# Fitting a minibinder to a DUF2513 protein

A lysine on one of the target's helices grips the binder by its backbone, hydrogen bonding to it where the binder's first helix gives way to a loop. The target is a DUF2513 domain-containing protein from Pseudoruminococcus massiliensis, and the binder is an 89-residue, four-helix minibinder. All the structures and changes in binding described here come from computation, not measurement.

Target sequence: MKLNYDCVRDVLLKLEEILTCEYSDGTISIESINIDNLYQALSDDYSVEDIFYSAYNLEQAGFLDANFLFGDGRIVDGVIFNITYSGHQFLQQIRPKTVWDKSKSVFKNIGTISVDIIKSVTSTILTDTINHYIHLPDSSNST

Starting binder: DEEEMEEALRRAVELNKKLMKVDDEEDAAFYMGVILMELALFFPPELEERYEEVMEKAFEGELTAEETIEGLADVFREFVKELKEKKKQ

Co-folded model of the target and the binder:
């Protein structure tokens, strides 16, 4: 299953549109939506597989606050609570279509390189940063 | 904004952990791309300009995939170097 980058951006845009605040009993709450509601909103443009895979990867990237239920390696149900702060920042970066078209082209180009090289380059950059700049809870062992 | 940069770096580390579990090249490139775009928000003007130049050349087909990833990595190595120098102060 390949990631559909047009679908990724459109999922974020649609969620921004349909996640709403509700006012009740003097409180404001964000109404969560079921993954089927997202599908219904985008089904004219994308397959269920593209929509669900896009939502899953956005959640994995930390851009959505969501819970997905899997059966046989496929999403069978899910609830999306919100777009995270970093999700909104990402959306603002990619909202101009010309910016997103350039980014997509570059990501597809890099995607022709072996997984091992992509992992090695990214990890090398971040390991140096971690060791010398920031303290992380998960990496705060006795060293 | 130093707190925002540190939070972005922590999230980049978490994304890198997910990247290490990925077997598909396009999925891996997506996670790398997300990491790079988020960190690029904190580049000083000279590095932002170099980053944009690499992205534009890659988009226009002037760079191979290997040249693209090396160009991006060079910008990030310089960013990390500047962070280390700032931390010493």
């Amino acid at each position: 299953m390949k990631l559909n980058y047009d679908c990724v951006r459109d999922v974020l845009l649609k969620l921004e549109e349909i996640l709403t605040c509700e006012y009740s009993d003097g409180t404001i709450s964000i109404e969560s939506i079921n993954i089927d509601n997202l599908y219904q909103a985008l089904s004219d443009d994308y397959s269920v597989e593209d929509i669900f895979y896009s939502a899953y990867n956005l959640e994995q990237a930390g851009f959505l606050d969501a819970n997905f239920l899997f059966g046989d390696g496929r999403i069978v149900d899910g609830v999306i609570f919100n777009i995270t702060y970093s999700g909104h920042q990402f959306l603002q970066q990619i909202r101009p279509k010309t910016v997103w078209d350039k980014s997509k082209s570059v990501f597809k180009n890099i995607g022709t390189i072996s997984v091992d090289i992509i992992k090695s380059v990214t990890s090398t950059i971040l390991t140096d940063t971690i060791n010398h700049y920031i303290h992380l809870p998960d990496s705060s062992n006795s060293t | 904004d130093e707190e925002e940069m540190e939070e972005a770096l922590r999230r980049a580390v978490e994304l890198n952990k997910k990247l290490m579990k990925v077997d598909d090249e396009e999925d891996a490139a997506f996670y790398m791309g997300v990491i790079l775009m988020e960190l690029a928000l904190f580049f000083p003007p000279e590095l932002e300009e170099r980053y944009e130049e690499v992205m534009e050349k890659a988009f226009e087909g002037e760079l191979t995939a290997e040249e693209t990833i090396e160009g991006l990595a060079d910008v990030f190595r310089e960013f990390v170097k500047e962070l280390k120098e700032k931390k010493k102060q």

That lysine is the target's K119. Each variant mutates the running best, which at first is the starting design, and replaces it only if predicted to bind better.

1. F30->Q changes a phenylalanine in binder helix 2 that rests against the target's L3 and Y5. If it is introduced, binding is predicted to weaken. The glutamine stays against Y5 and gains a backbone hydrogen bond to it, but loses L3. A polar amide is probably a poor substitute for an aromatic ring on this greasy patch.

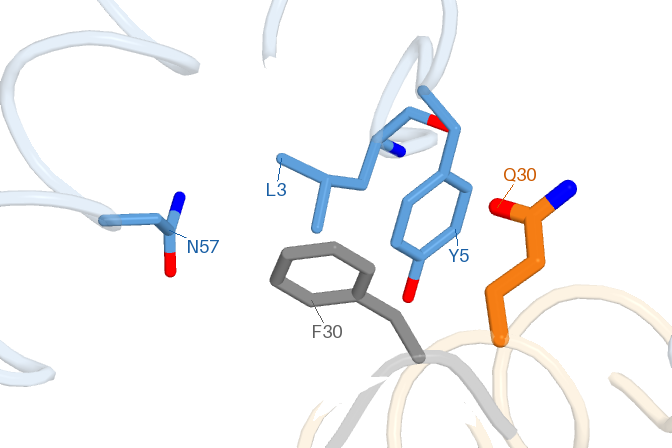
F30->Q beside the target's L3, Y5 and N57, with the old side chain gray, the new one orange and target residues blue. Only one of the repeated predictions is pictured each time, with dashes for its possible hydrogen bonds; some don't hold up in repeat predictions, and the text doesn't count them.

2. D24->E + A58->L alters a loop aspartate that grazes the target's V115 and a helix 3 alanine that sits on its V106. With both present, predicted binding appears unaffected. The glutamate remains at the fringe, while the leucine spreads across the target's S105, V106 and N109. Binder F59 loses its contact with S105, so the pair may simply trade some packing for other packing.

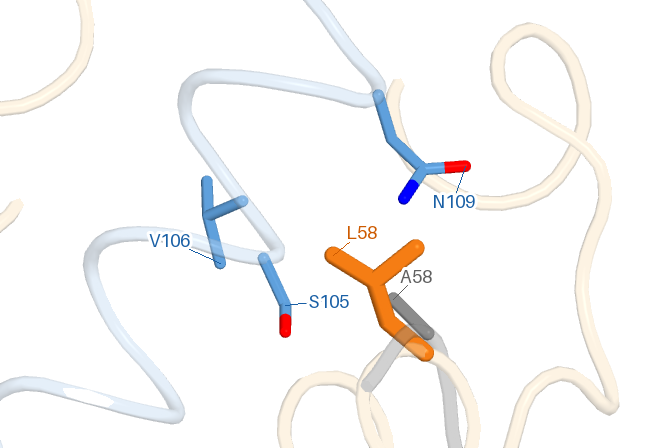
A58->L with the target's S105, V106 and N109.

3. M20->E + A65->P replaces a methionine that meets the target's K119 through both side chain and backbone, and a helix 4 alanine lying against its N109 and I113. Against the running best, the pair is predicted to leave binding about the same. The glutamate retains only the backbone hydrogen bond, and the proline keeps the alanine's partners. Proline is often tolerated near the start of a helix, which may apply here.

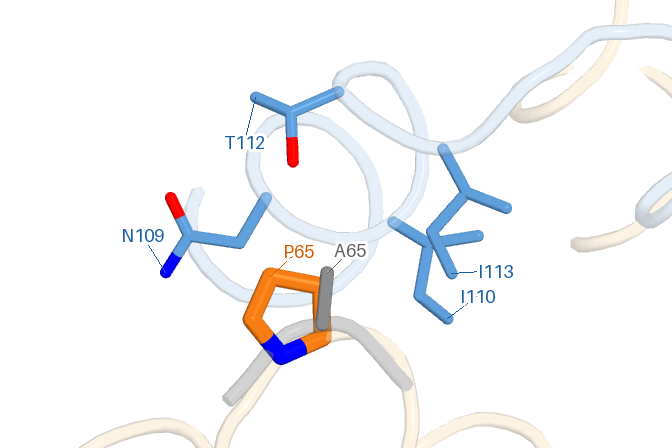
A65->P with the target's N109, I110, T112 and I113.

4. F76->W enlarges a helix 4 ring that leans on the target's I125. Relative to the running best, the variant is modelled as an equivalent binder. The tryptophan keeps I125, reaches the target's T122 and L126, and hydrogen bonds to its T129. There is room for a larger ring, but the contacts do not explain why it earns nothing.

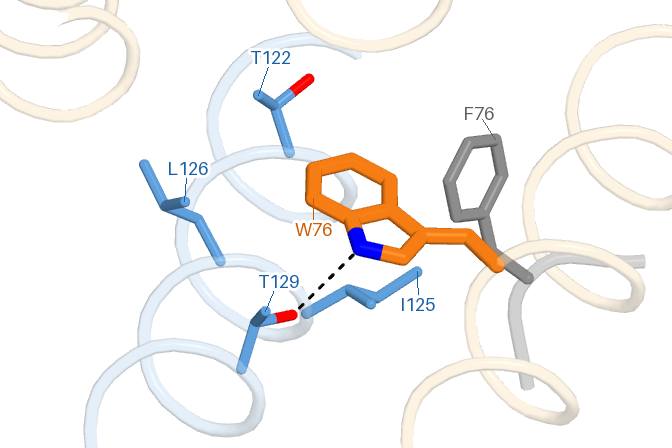
F76->W with the target's T122, I125, L126 and T129.

5. K18->F + I69->E swaps a helix 1 lysine, hydrogen bonded to the backbone of the target's Q60, and a helix 4 isoleucine nestled among its I110, I113 and V121. If both go in, binding is expected to weaken sharply. The binder shifts position, with the phenylalanine on the target's A61 and F63 and the glutamate hydrogen bonded to its T124. Putting a charge into a hydrophobic cluster is a plausible cause, though neither mutation is tested alone.

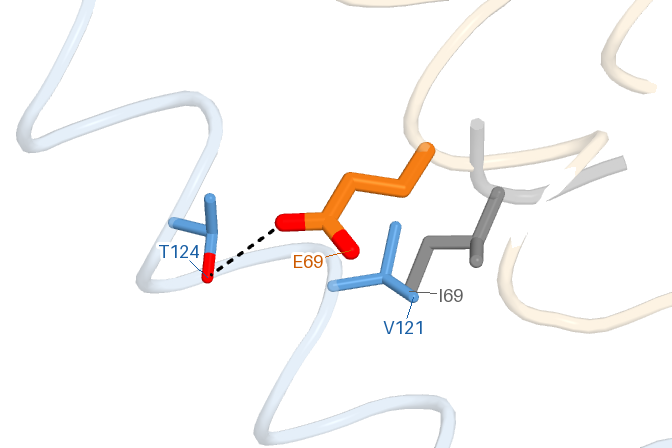
I69->E with the target's V121 and T124, the old binder overlaid on the new pose.

6. A29->R + A73->S changes two alanines, the first touching the target's I110 and the second its I125. In their presence, predicted binding appears diminished. The arginine keeps I110 and hydrogen bonds to the backbone of the target's F107 and K108, while the serine only brushes V121 and I125. Both mutations bring polar groups to nonpolar surface, which may cost more than the new bonds repay.

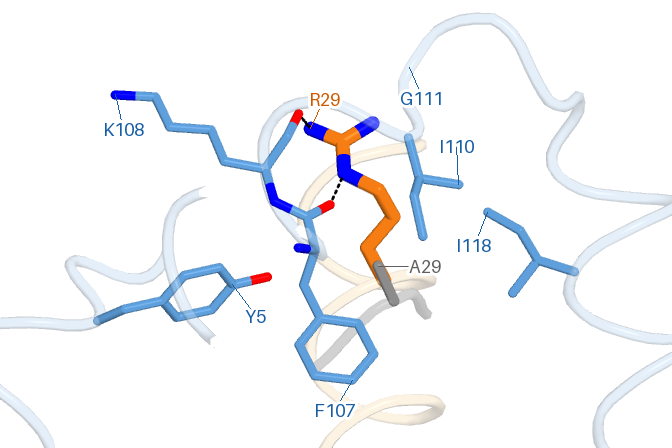
A29->R with the target's Y5, F107, K108, I110, G111 and I118.

7. E25->P + F59->H replaces a glutamate at the start of helix 2, touching the target's G111, S114 and V115, and a helix 3 phenylalanine lying along its D101, K102 and S105. Against the running best, the pair is predicted to make a better binder, and it is carried forward. The proline rests on G111, and the histidine keeps K102 while hydrogen bonding to S105. Proline may steady the start of the helix, and histidine may suit its polar neighbors better than phenylalanine, but the credit cannot be divided.

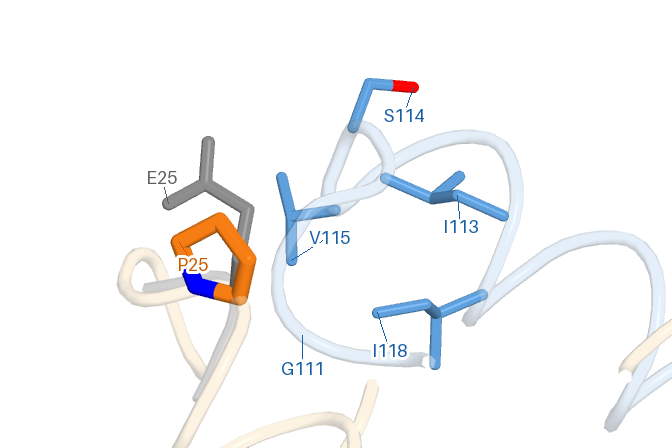
E25->P with the target's G111, I113, S114, V115 and I118.

8. M37->L changes a helix 2 methionine that contacts the target's F90 and F107 and makes a backbone hydrogen bond to its Q93. Relative to the running best, this makes a poorer binder in the prediction. Leucine keeps Q93 and F107 but loses F90, and binder F30 slips off F107. The branched side chain may fit here less easily than a long, flexible one.

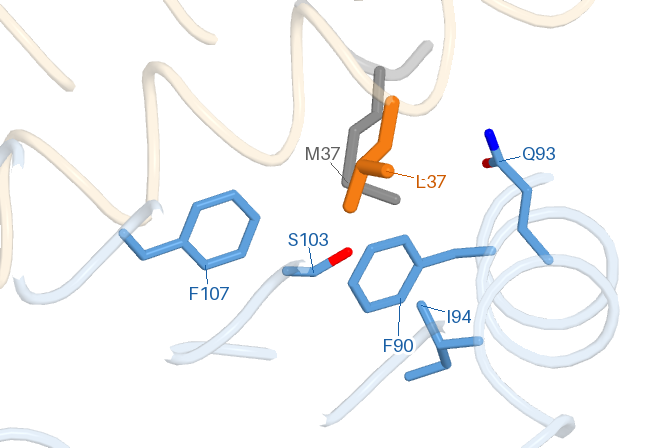
M37->L with the target's F90, Q93, I94, S103 and F107.

9. L19->F + K87->V alters a helix 1 leucine set against the target's K119 and T122, and a helix 4 lysine that only skims its H132. If the two are introduced, binding is predicted to weaken. The phenylalanine keeps the leucine's partners, and the valine finds the target's L136. The ring could be an awkward fit, but the contacts do not show which mutation is responsible.

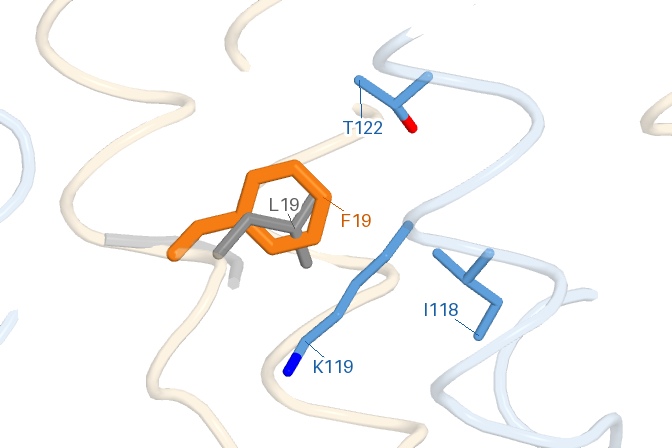
L19->F with the target's I118, K119 and T122.

10. A58->V returns to the helix 3 alanine, which in the running best has only a glancing contact with the target's V106. With this mutation, predicted binding appears enhanced, and the variant becomes the running best. Valine settles against the target's S105, V106 and N109, probably filling space that alanine leaves open. Leucine reaches the same residues in variant 2 without a gain, so compact shape may matter, although that variant has a second mutation and a different parent.

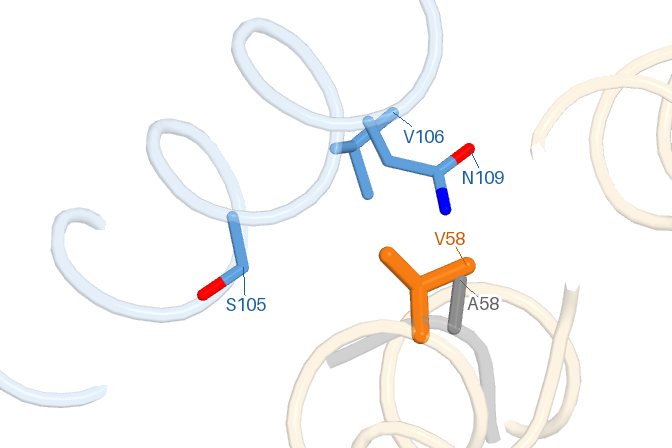
A58->V with the target's S105, V106 and N109.

11. E2->K reverses a charge near the binder's N terminus, where the backbone hydrogen bonds to the target's Y133. Against the running best, it is predicted to leave binding essentially unchanged. The lysine makes the same bond, which is unsurprising for a contact that does not use the side chain.

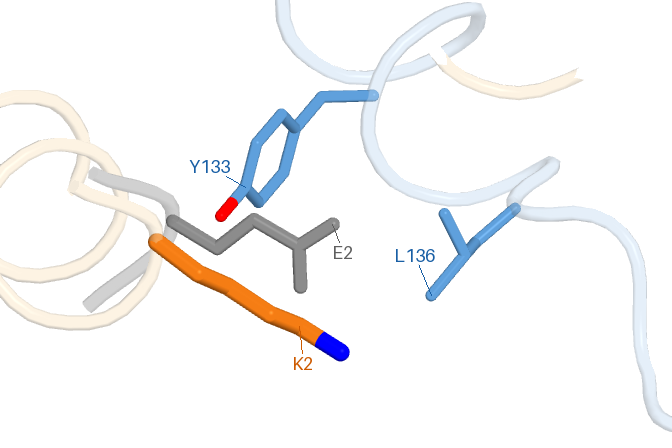
E2->K with the target's Y133 and L136.

12. G33->I + E56->D changes a helix 2 glycine just within reach of the target's F107, and a helix 3 glutamate that forms a salt bridge with its K102. Relative to the running best, the pair is modelled as a far poorer binder. The aspartate preserves the salt bridge, while the isoleucine presses against the target's V106, F107 and I110. Binder Y31 and L41 lose contacts elsewhere, suggesting that the added bulk wedges the surfaces apart, though the shorter acid could contribute.

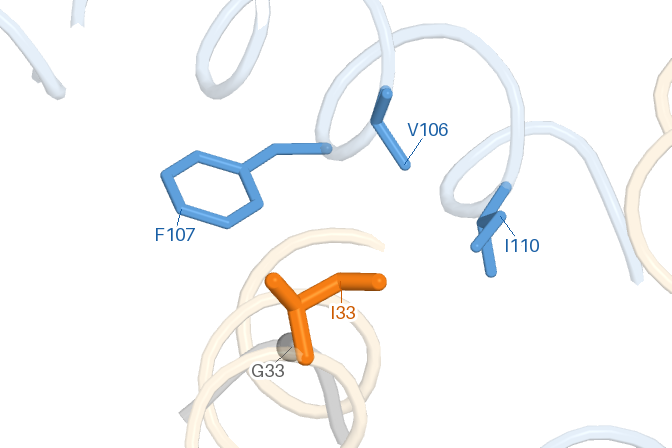
G33->I with the target's V106, F107 and I110.

13. L15->H replaces a helix 1 leucine that lies on the target's A61. If it is introduced, binding is expected to fall steeply. The histidine still touches A61 and adds a hydrogen bond to its backbone, but binder D27 loses packing against the target's L3 and Y53, and binder Y31 against Q60. A polar ring probably disturbs a snug hydrophobic fit, which the new bond cannot make up for.

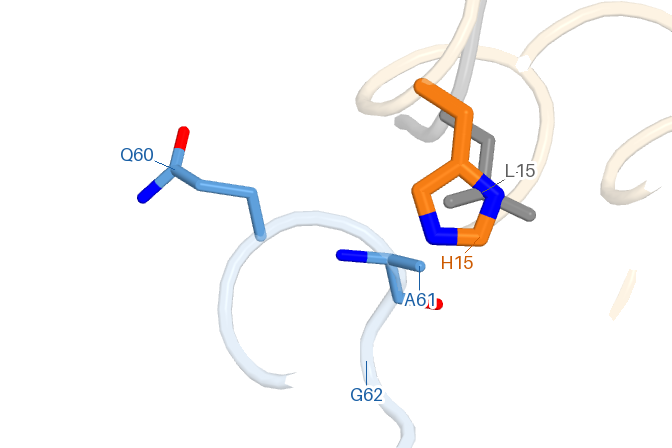
L15->H with the target's Q60, A61 and G62.

14. M37->R + A65->G changes the methionine on the target's F90 and the alanine against its N109 and I113. In the presence of both, predicted binding appears unaffected. The arginine lies against the target's Q93 instead, and the glycine makes only faint contact. Since F90 is lost here too, that loss alone is unlikely to explain variant 8; arginine may be tolerated because it is long and flexible, like methionine.

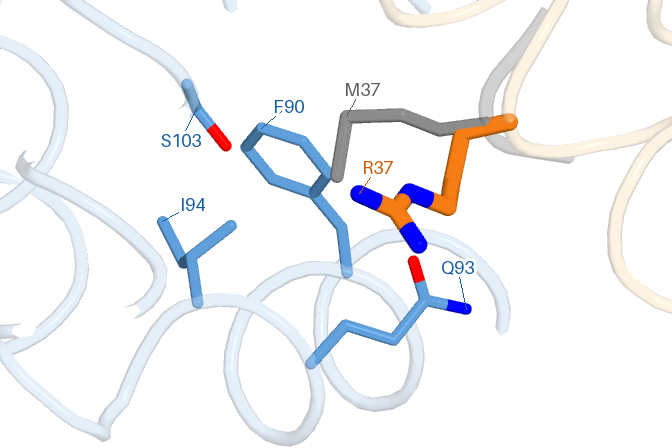
M37->R with the target's F90, Q93, I94 and S103.

15. K87->R swaps the lysine at the edge of the target's H132 for another basic residue. Against the running best, binding is predicted to stay about level. The arginine reaches the target's L136, a peripheral contact that seems to count for little.

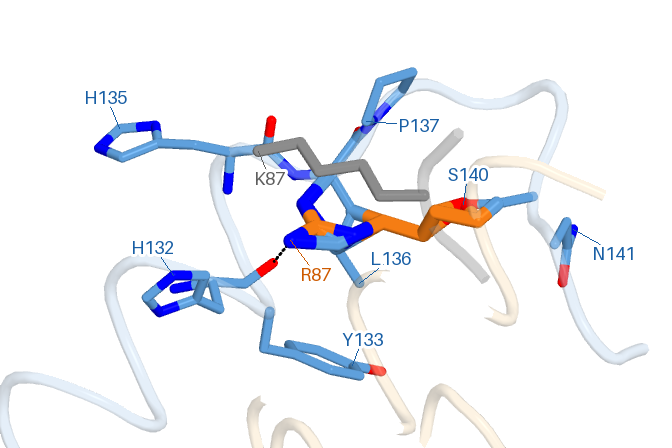
K87->R with the target's H132, Y133, H135, L136, P137, S140 and N141.

16. L19->M revisits the leucine against the target's K119 and T122, this time alone. Relative to the running best, it yields a poorer binder in the model. Methionine keeps both partners, though binder M32 loses the target's V121. Together with variant 9, this suggests that leucine's particular shape matters, and that hydrophobicity alone is not enough.

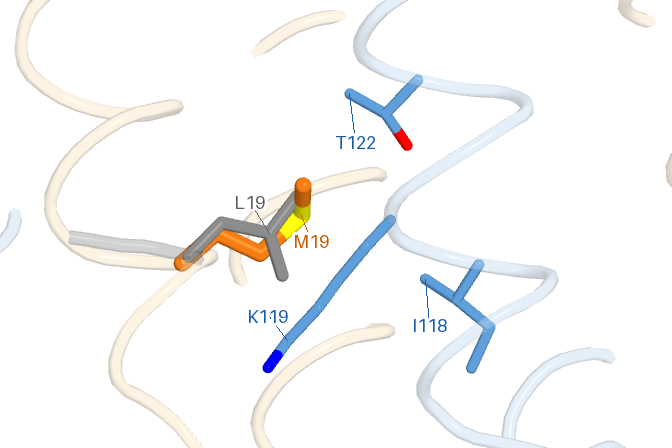
L19->M with the target's I118, K119 and T122.

17. E2->K + E6->K reverses two helix 1 charges beside the target's Y133, which the first meets through its backbone and the second hardly meets at all. If both are introduced, binding is predicted to stay about the same. The lysines repeat those contacts, so charge at this end of the helix seems unimportant.

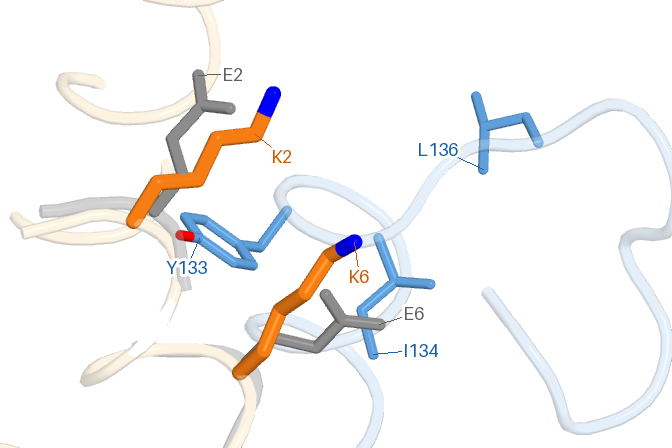
E2->K + E6->K with the target's Y133, I134 and L136.

18. M20->E, now on its own, replaces the methionine that lies against the target's K119 and bonds to it through the backbone. In its presence, predicted binding appears unchanged. As in variant 3, the backbone bond survives, while the side-chain packing disappears, along with the hydrogen bond from binder N16 to the target's S123. No salt bridge forms, a reminder that a nearby opposite charge does not guarantee one.

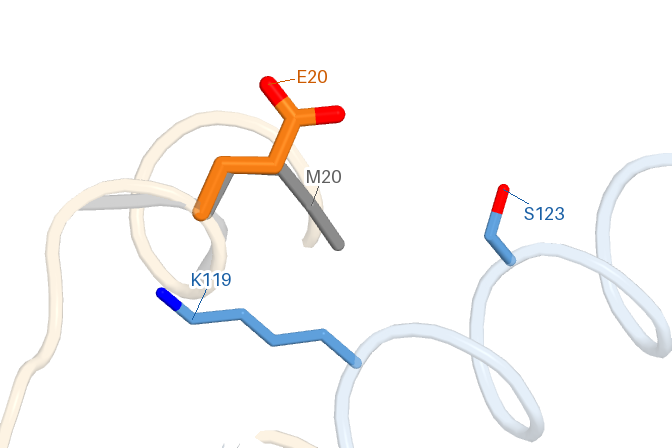
M20->E with the target's K119 and S123.

The best design overall is variant 10, which carries E25->P + A58->V + F59->H. It is predicted to bind far better than the starting design, with a confidently modelled interface.

Final binder: DEEEMEEALRRAVELNKKLMKVDDPEDAAFYMGVILMELALFFPPELEERYEEVMEKVHEGELTAEETIEGLADVFREFVKELKEKKKQ

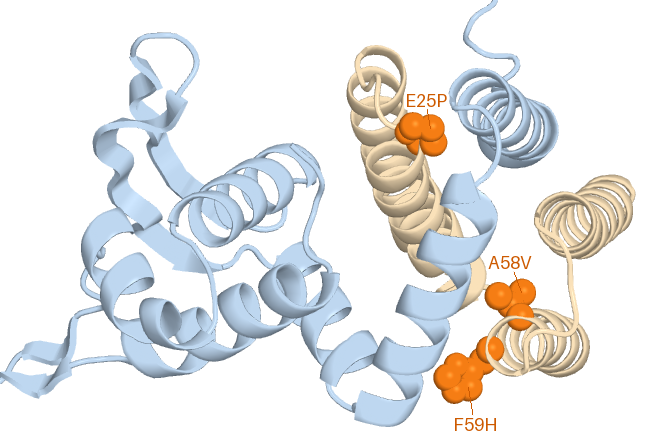
The final complex, with the target pale blue, the binder pale orange and side chains that differ from the start as orange spheres.

The predictions favor a binder that covers this target's hydrophobic surface with closely fitted side chains. That means leucine at binder position 15 on the target's A61, leucine at 19 against its K119 and T122, and phenylalanine at 30 against its L3, V8 and F107. Position 37 takes methionine, and perhaps arginine, better than leucine. Evidence from paired mutations also supports keeping isoleucine at 69 among the target's I110, I113 and V121, glycine at 33, and alanines at 29 and 73.

Along the target's stretch from D101 to N109, the predictions favor a compact valine at binder position 58 and, as a pair, histidine at 59 with proline at 25 over the target's G111. The final model also retains salt bridges from binder E26 and E56 to the target's K2 and K102, and backbone bonds to its K119. Binder positions 2, 6, 20 and 87 tolerate the polar swaps tried, and 76 accepts a larger ring, all without predicted gain. The things to avoid appear to be polar groups on hydrophobic patches, even when they bring a hydrogen bond, and added bulk where helix 2 already lies close to the target.